Student: The target is a DUF3887 domain-containing protein from Myroides: MRKIFTILLMALAFVACKDTKQSKSLGDQRAGESVIGYYYSFVMSQQFDSIANYVDDDSFTDQQVADLLKVIKERKDSLGTVQSFKMTDWKLTEQNKKEKTKDFYFDYEVTYANKTTKERVFLERDGKELKISKIEFDVQ

The starting nanobody, numbered sequentially along its chain, is: EVKLVESGGGLVQPGGSLRLSCAASGSIDYILFVGWYRQTPGKQRDLVADIFEDGMIAYGDSVKGRFTISRDNTKNTVYLQMNSLKPEDTAVYYCYGFFAGASMYWGQGTQVTVSS

This is the structural model for those sequences.
């Protein structure tokens, strides 16, 4: 039995509203660098409990925050302390003008005592503030 | 291109005081945070104090209550008032800063020696 008779039901083609041009703005860059700067400052100074203030409550449960802090501490044990960090790129990954939300990632070159590596920090709008929603370590 | 220059280090007796200064110059666009780290031979750098753009301050545990960080935005200068100094405060003290759109910058360091 061929489904030829259901072809016209697929005439409900949905136009994805993806025509909005992705643009970088200095304001978005400054806001993201500020949040991530606080994050790396607390990593460098080993003030791990302060990091929770900069993560998104909707993206992280309390257990997921604890798991993130454990990874950061283990990286200190194996790689040494963070010595410096430098933003190398960033992108707006999603924007919804109706809901006034934006998602970003920022790429950082991070120099540990024993290794230099790339980390990618994801940000989401939480109300009027940007918060960290994910961190990827050792990014290719 | 930002340059950080520390001053105020030296030799002091236990219980004494010193005030460190760090002057920032060059193309200063937007300051996210500035502060002080210290390093003793054979150890990693430890936080002494940070002051953030919104006025938040963080201290290392071993210096809380004894050290005070402050800044003068009209001079682009950050200060570290060090009171009740102990021999374990002996270190090279580094000023550092993070500036939006730029990289971290470190000063060259100033030696503080606390010895009787």
């Amino acid at each position: 039995m061929r489904k030829i008779f259901t072809i016209l039901l697929m005439a409900l083609a949905f136009v994805a509203c993806k025509d909005t041009k992705q643009s970088k703005s200095l304001g978005d860059q400054r806001a993201g660098e500020s949040v991530i700067g606080y994050y790396y400052s607390f990593v460098m100074s080993q003030q791990f409990d302060s990091i929770a203030n900069y993560v998104d409550d909707d993206s992280f449960t309390d257990q997921q925050v604890a798991d993130l802090l454990k990874v950061i501490k283990e990286r200190k044990d194996s790689l040494g302390t963070v010595q410096s960090f430098k933003m190398t790129d960033w992108k707006l990954t999603e924007q919804n003008k109706k809901e006034k939300t934006k998602d970003f990632y920022f790429d950082y070159e991070v120099t540990y005592a024993n290794k230099t590596t790339k980390e990618r920090v994801f940000l989401e709008r939480d109300g009027k503030e940007l918060k960290i929603s994910k961190i990827e370590f050792d990014v290719q | 291109e930002v340059k950080l220059v520390e001053s105020g280090g030296g030799l002091v007796q236990p219980g004494g005081s010193l005030r460190l200064s760090c002057a920032a110059s060059g193309s200063i666009d937007y300051i996210l945070f500035v502060g002080w780290y210290r390093q003793t031979p054979g150890k990693q750098r430890d936080l002494v104090a940070d002051i953030f753009e919104d006025g938040m301050i963080a201290y290392g545990d071993s210096v809380k209550g004894r050290f005070t960080i402050s800044r003068d935005n009209t001079k682009n200068t950050v200060y570290l008032q060090m009171n009740s100094l102990k021999p374990e405060d002996t270190a090279v003290y580094y000023c550092y800063g993070f500036f939006a759109g730029a990289s971290m910058y470190w000063g060259q360091g100033t030696q503080v020696t606390v010895s009787s």

Tutor: Every verdict on binding here rests on predicted structures, so structures and outcomes alike are computed rather than measured.

Student: What does the nanobody mutation D50P do?

Tutor: It is predicted to diminish binding. Asp50 in CDR2 hydrogen-bonds to target Ser41, which a proline side chain cannot do, and the variant has no reliable docking. The starting design remains the running best.

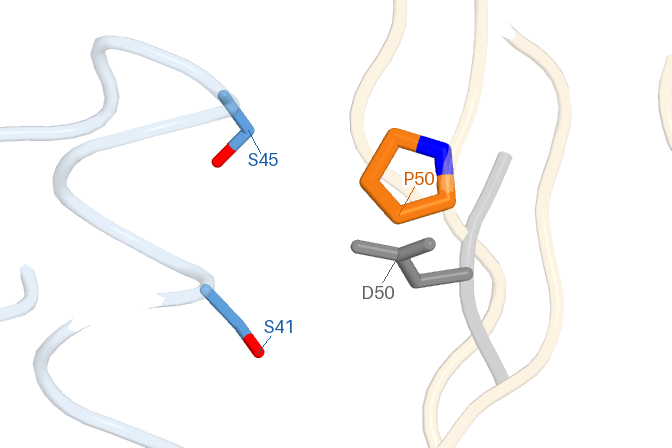
D50P near target Ser41 and Ser45, with the old side chain gray, the new one orange and target residues blue. Dashes in these pictures mark polar contacts in a single prediction; the discussion ignores those that don't recur across predictions.

Student: What about F52L with D54T?

Tutor: That gives a poorer predicted binder, so neither stays. In CDR2, Phe52 rests against target Tyr38 and Ser41, while Asp54 hydrogen-bonds to that tyrosine. The variant's placement is uncertain, and either mutation could be responsible.

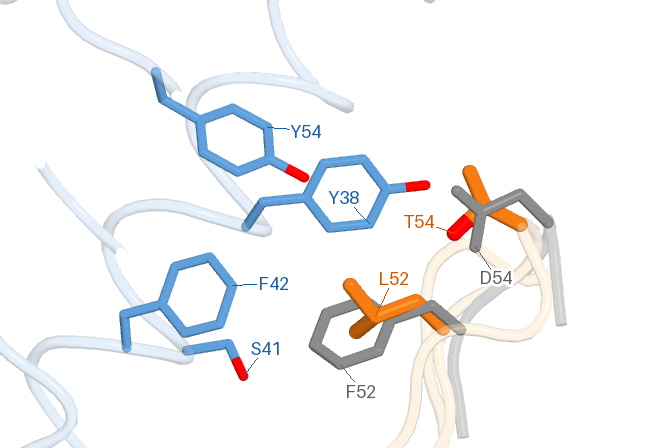
F52L and D54T beside target Tyr38, Ser41 and Phe42.

Student: And A102G, in CDR3?

Tutor: It is predicted to boost binding and becomes the running best. Ala102 has no lasting contact, whereas the Gly102 backbone hydrogen-bonds to target Glu33 and to the backbone of target Met87. The pose shifts, and binder Tyr37 loses its hydrogen bond to target Ser45. Glycine probably lets the loop bend closer.

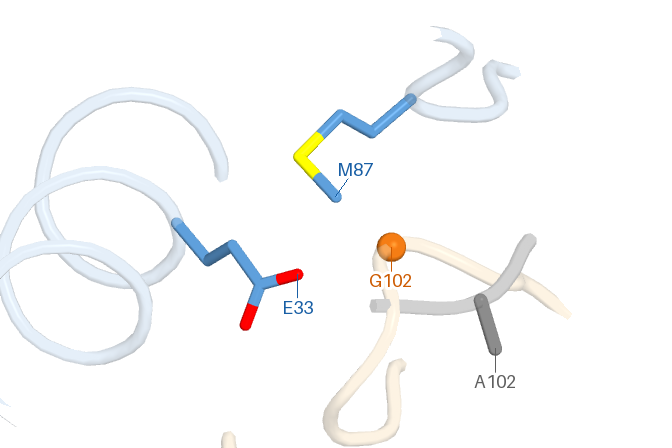
A102G with target Glu33 and Met87, the old binder overlaid on the new pose.

Student: Next door, how does G101K fare?

Tutor: It is computed to be strongly unfavorable and is dropped. The Gly101 backbone hydrogen-bonds to target Glu33. Lysine might seem a natural partner for that acid, but no dependable complex emerges, perhaps because the loop needs glycine's small size or flexibility.

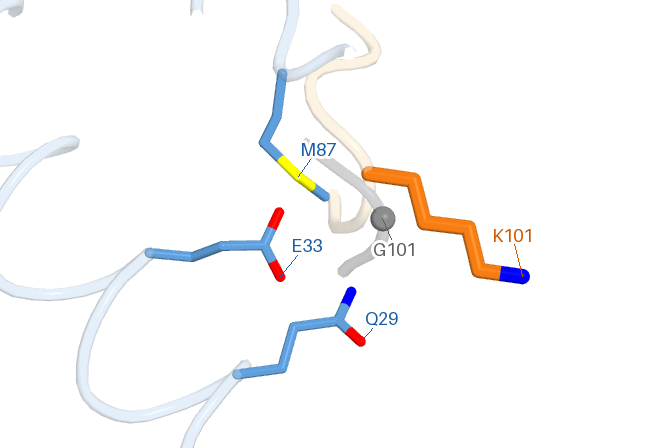
G101K near target Gln29, Glu33 and Met87.

Student: Suppose one step combines L32Q, F52Q, E53I and S103N.

Tutor: The result is a far poorer predicted binder, and the running best holds. Binder Leu32 lies against target Glu33 and Ser34, Glu53 hydrogen-bonds to that serine, and Phe52 covers target Tyr38 and Ser41; Ser103 has no regular partner. With the docking unresolved, the blame cannot be divided.

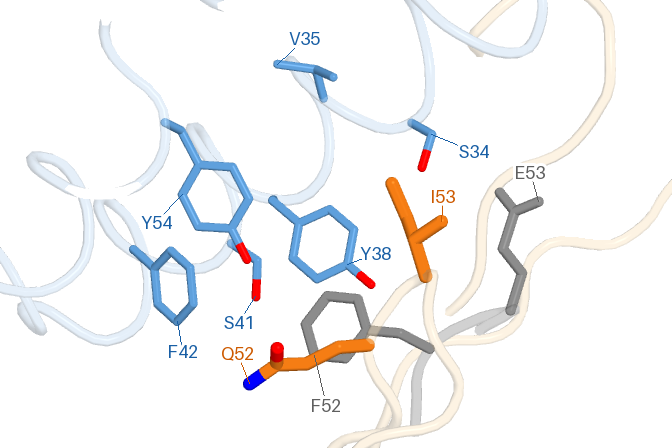
F52Q and E53I near target Ser34, Tyr38 and Ser41, overlaid on the earlier pose.

Student: What of F52P, E53R, Y96D and G102R?

Tutor: Together they are predicted to diminish binding sharply, and all are discarded. They replace both of those CDR2 contact residues, the binder's Tyr96, which only grazes target Ser41, and the glycine bonded to target Glu33 and Met87. No convincing pose remains to show which matters most.

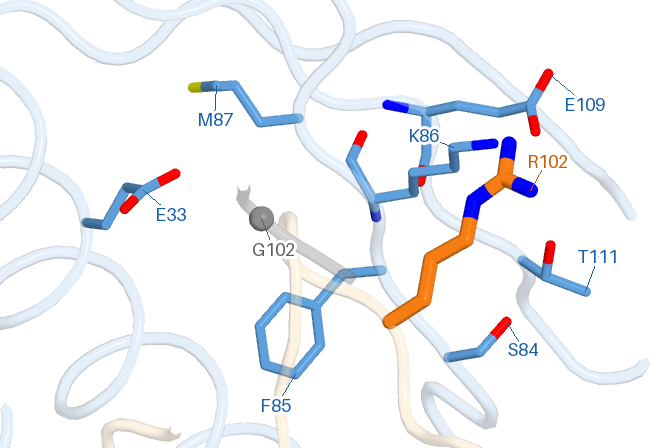
G102R near target Glu33, Lys86 and Met87, overlaid on the earlier pose.

Student: What happens with F52L alone?

Tutor: It is computed to be very unfavorable, so Phe52 stays. The model can no longer place the nanobody with confidence. Leucine is hydrophobic too, which suggests that target Tyr38 and Ser41 call for the broad, flat face of an aromatic ring.

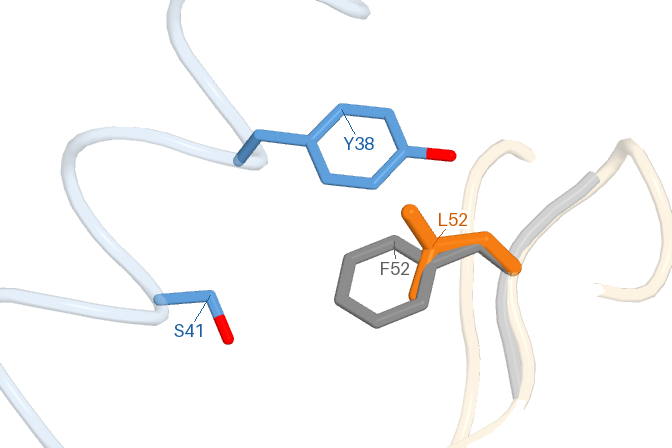
F52L beside target Tyr38 and Ser41, overlaid on the earlier pose.

Student: How about L32V with A100F?

Tutor: This is a better predicted binder, and the new running best. Ala100 in CDR3 only skims target Arg30 and Glu33, but Phe100 lies across both, plus target Leu26 and Gln29. Even charged side chains have carbon stems that a ring can cover. Val32 in CDR1 makes lighter contact than leucine, and binder Tyr37 regains its bond to target Ser45. The ring plausibly helps, though neither mutation is tested alone.

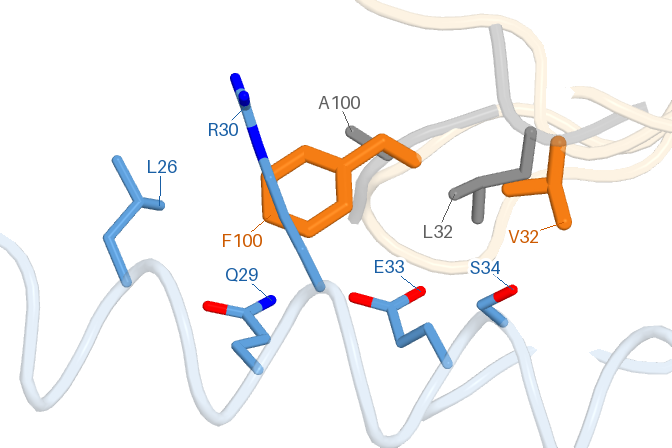
A100F and L32V with target Leu26, Gln29, Arg30, Glu33 and Ser34.

Student: Where do F52T, E53M, Y96G and G101R lead?

Tutor: To a much poorer predicted binder, which is set aside. The step removes the ring against target Tyr38, the side chain bonded to target Ser34, a tyrosine now touching target Met44, and a glycine bonded to target Glu33. The pose is too uncertain to separate their effects.

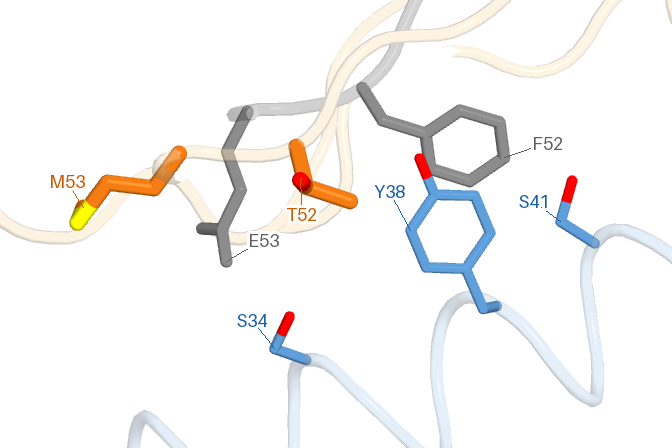
F52T and E53M near target Ser34, Tyr38 and Ser41.

Student: And M104Y?

Tutor: It is predicted to diminish binding and is not kept. Met104 in CDR3 nestles against target Met44, Ser84 and Phe85, whereas tyrosine meets Ser84 and Lys86. Binder Gly102 loses its bond to target Met87, and contacts with target Ser45 and Gln29 also go. The bulky ring may push the loop off the target's strand.

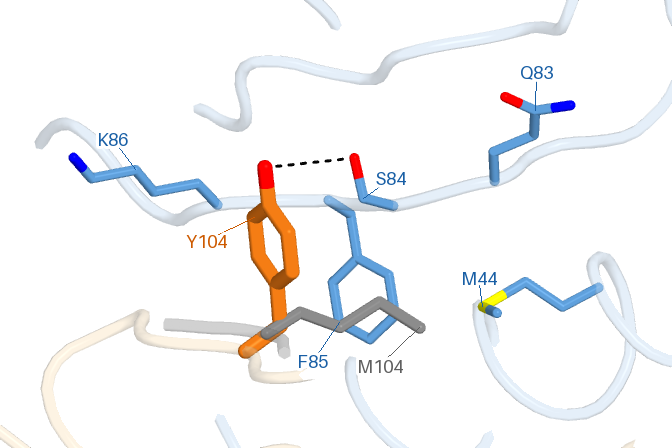
M104Y among target Met44, Ser84, Phe85 and Lys86.

Student: What does removing a hydroxyl with Y96F do?

Tutor: It is computed to be favorable and joins the running best. Tyr96 touches target Met44, yet Phe96 has no persistent contact, while binder Phe98 gains one with target Glu33. These contacts do not clearly explain the improvement.

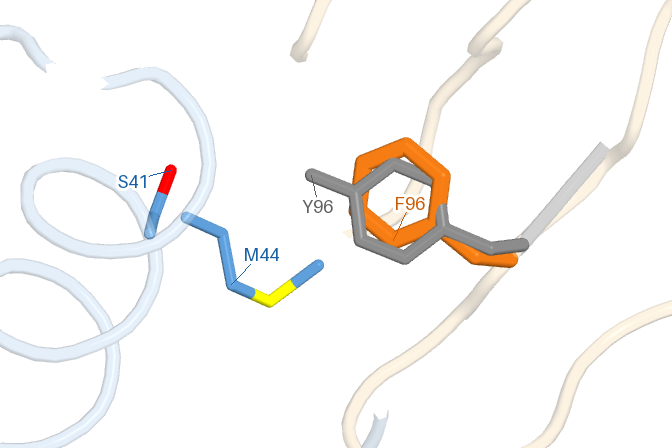
Y96F near target Ser41 and Met44.

Student: And I57T, in CDR2?

Tutor: It makes a poorer predicted binder, so isoleucine stays. Neither residue holds a contact with the target. Binder Tyr37 stops leaning on target Ser45, so the effect may be indirect.

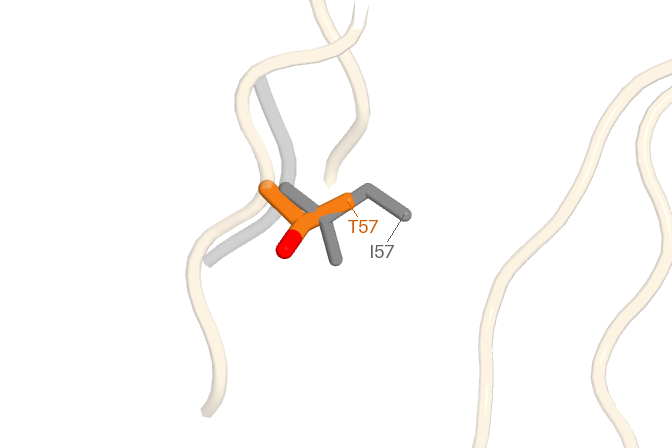
I57T, with no target residue close enough to be drawn.

Student: Take F33G, D54E, F100L and G101V together.

Tutor: They are predicted to diminish binding greatly, and none is retained. Binder Phe33 in CDR1 covers target Gly37, Ser41 and Phe85, and Phe100 covers the helix around target Arg30. Both rings go, along with the residues bonded to target Tyr38 and Glu33. No trustworthy docking results, and no single cause stands out.

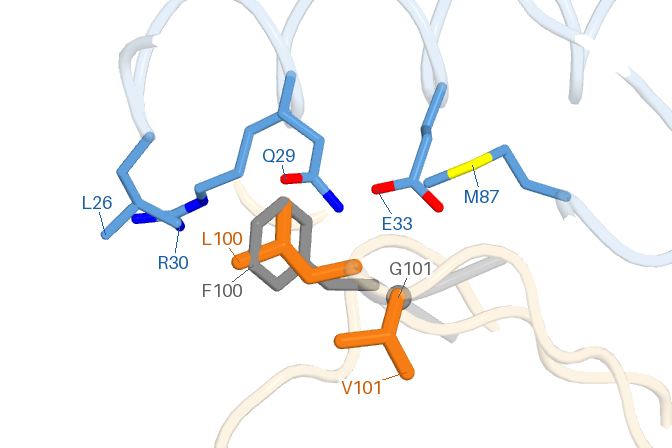
F100L and G101V near target Gln29, Arg30, Glu33 and Met87.

Student: What about Y30D with M104S?

Tutor: The pair is predicted to boost binding, giving a new running best. Binder Tyr30 in CDR1 has no stable partner, but Asp30 forms a salt bridge with target Arg30. Ser104 gives up methionine's packing yet still hydrogen-bonds to the backbone of target Phe85, and binder Phe96 now reaches target Met44. Other contacts come and go. The charge pairing may help, but the credit cannot be assigned.

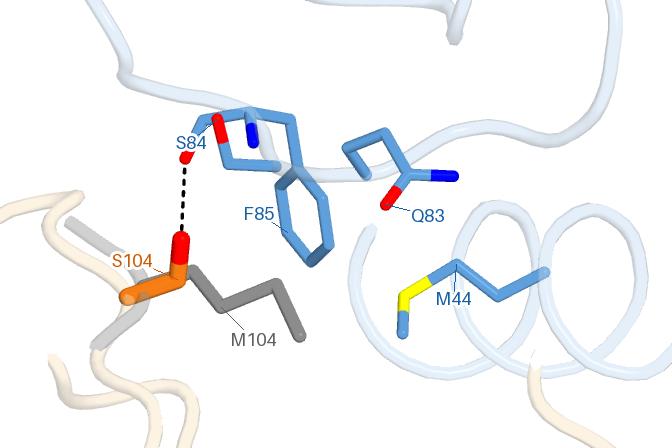
M104S beside target Met44, Gln83, Ser84 and Phe85.

Student: How does F52L do alongside G102E?

Tutor: The combination is computed to be highly unfavorable and is rejected. Leu52 keeps the contact with target Tyr38 but loses Ser41. Glu102 loses glycine's bonds to target Glu33 and Met87 and merely brushes Glu33, where like charges could repel.

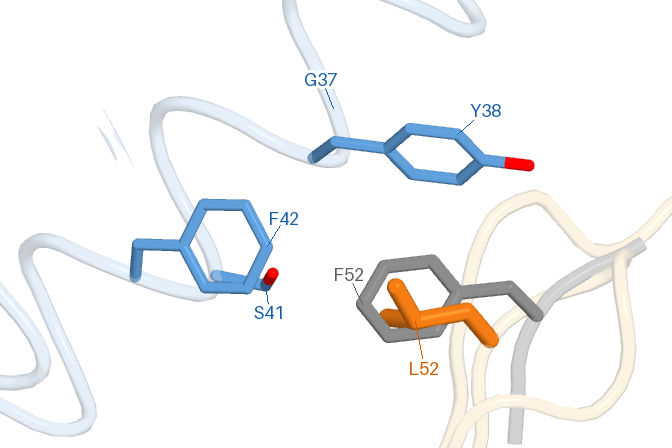
F52L near target Gly37, Tyr38, Ser41 and Phe42.

Student: And F98L with S104G?

Tutor: That is a poorer predicted binder, leaving the running best unchanged. Phe98 in CDR3 spans target Gly37, Phe85 and Tyr108, while leucine reaches only Phe85. Gly104 lacks serine's hydrogen bond to that residue's backbone. Both changes may loosen the hold on the strand.

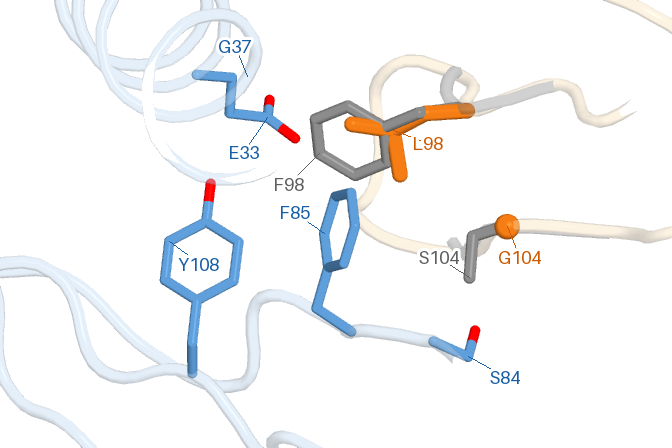
F98L and S104G with target Gly37, Ser84, Phe85 and Tyr108.

Student: What comes of F33L and D50Y?

Tutor: They are predicted to diminish binding severely, so both are dropped. Leu33 only grazes target Ser41, losing the ring's contacts with target Gly37 and Phe85. Tyr50 presses against Ser41 and bonds to its backbone, but binder Phe52 loses that serine and Asp54 loses its bond to target Tyr38. The larger tyrosine may crowd its neighbors.

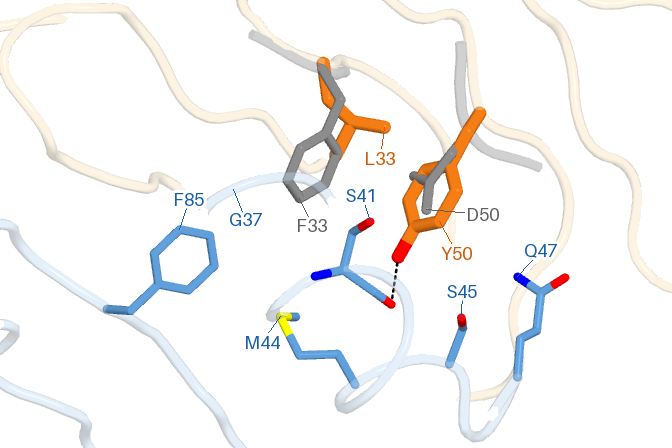
F33L and D50Y around target Gly37, Ser41 and Phe85.

Student: How about F33Y, M56E, A58I and F98H?

Tutor: This set is computed to be favorable and becomes the running best. Tyr33 preserves the ring's contacts with target Gly37, Ser41 and Phe85. In CDR2, Glu56 keeps methionine's contact with target Tyr38 but not Phe42, which Ile58 now covers; Ala58 only brushed target Gln47. Binder Asp54 also settles against Tyr38. His98 retains just target Phe85, as leucine did, so that narrower contact can be tolerated. No one mutation can be credited.

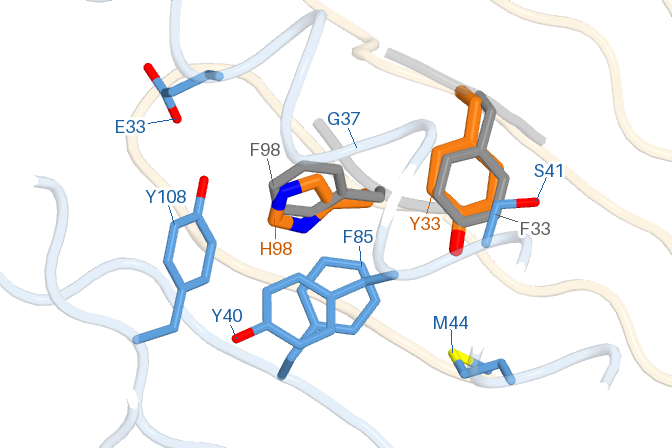
F33Y and F98H with target Gly37, Ser41, Phe85 and Tyr108.

Student: Which design is best overall?

Tutor: That one, a far better predicted binder than the start, with a confidently modelled interface. It carries Y30D, L32V, F33Y, M56E, A58I, Y96F, F98H, A100F, A102G and M104S: EVKLVESGGGLVQPGGSLRLSCAASGSIDDIVYVGWYRQTPGKQRDLVADIFEDGEIIYGDSVKGRFTISRDNTKNTVYLQMNSLKPEDTAVYYCFGHFFGGSSYWGQGTQVTVSS

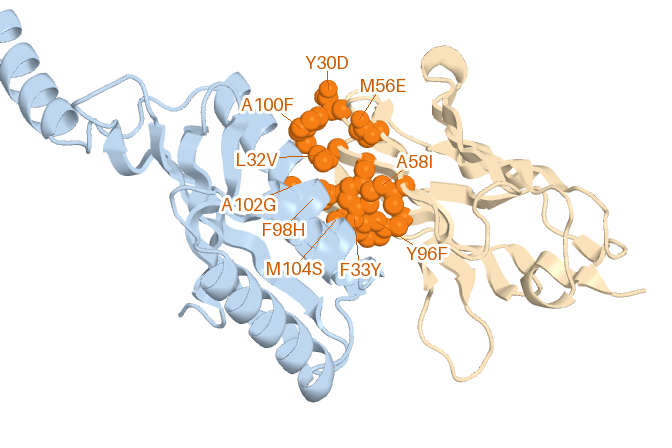
The final complex, with the target pale blue, the binder pale orange and side chains that differ from the start as orange spheres.

Student: So what does this target want from a binder?

Tutor: The predictions favor aromatic rings along its helix: Phe52 against target Tyr38 and Ser41, Phe or Tyr at binder position 33 over target Gly37 and Phe85, and Phe100 across target Arg30 and Glu33. Binder Ile58, Phe96 and Trp106 supply hydrophobic cover for target Phe42 and Met44.

For polar contacts, the favored design uses short side chains: Asp30 for target Arg30, Asp50 for Ser41, Asp54 for Tyr38 and Ser104 for the Phe85 backbone. Glycines at binder positions 101 and 102 offer backbone hydrogen bonds to target Glu33, with Gly102 also reaching Met87.

The predictions argue against leucine at binder position 52, lysine at 101, proline at 50, tyrosine at 104 and threonine at 57. Losing the ring at 33 or putting a long, charged side chain at 102 also looks costly, though that evidence comes only from combined mutations.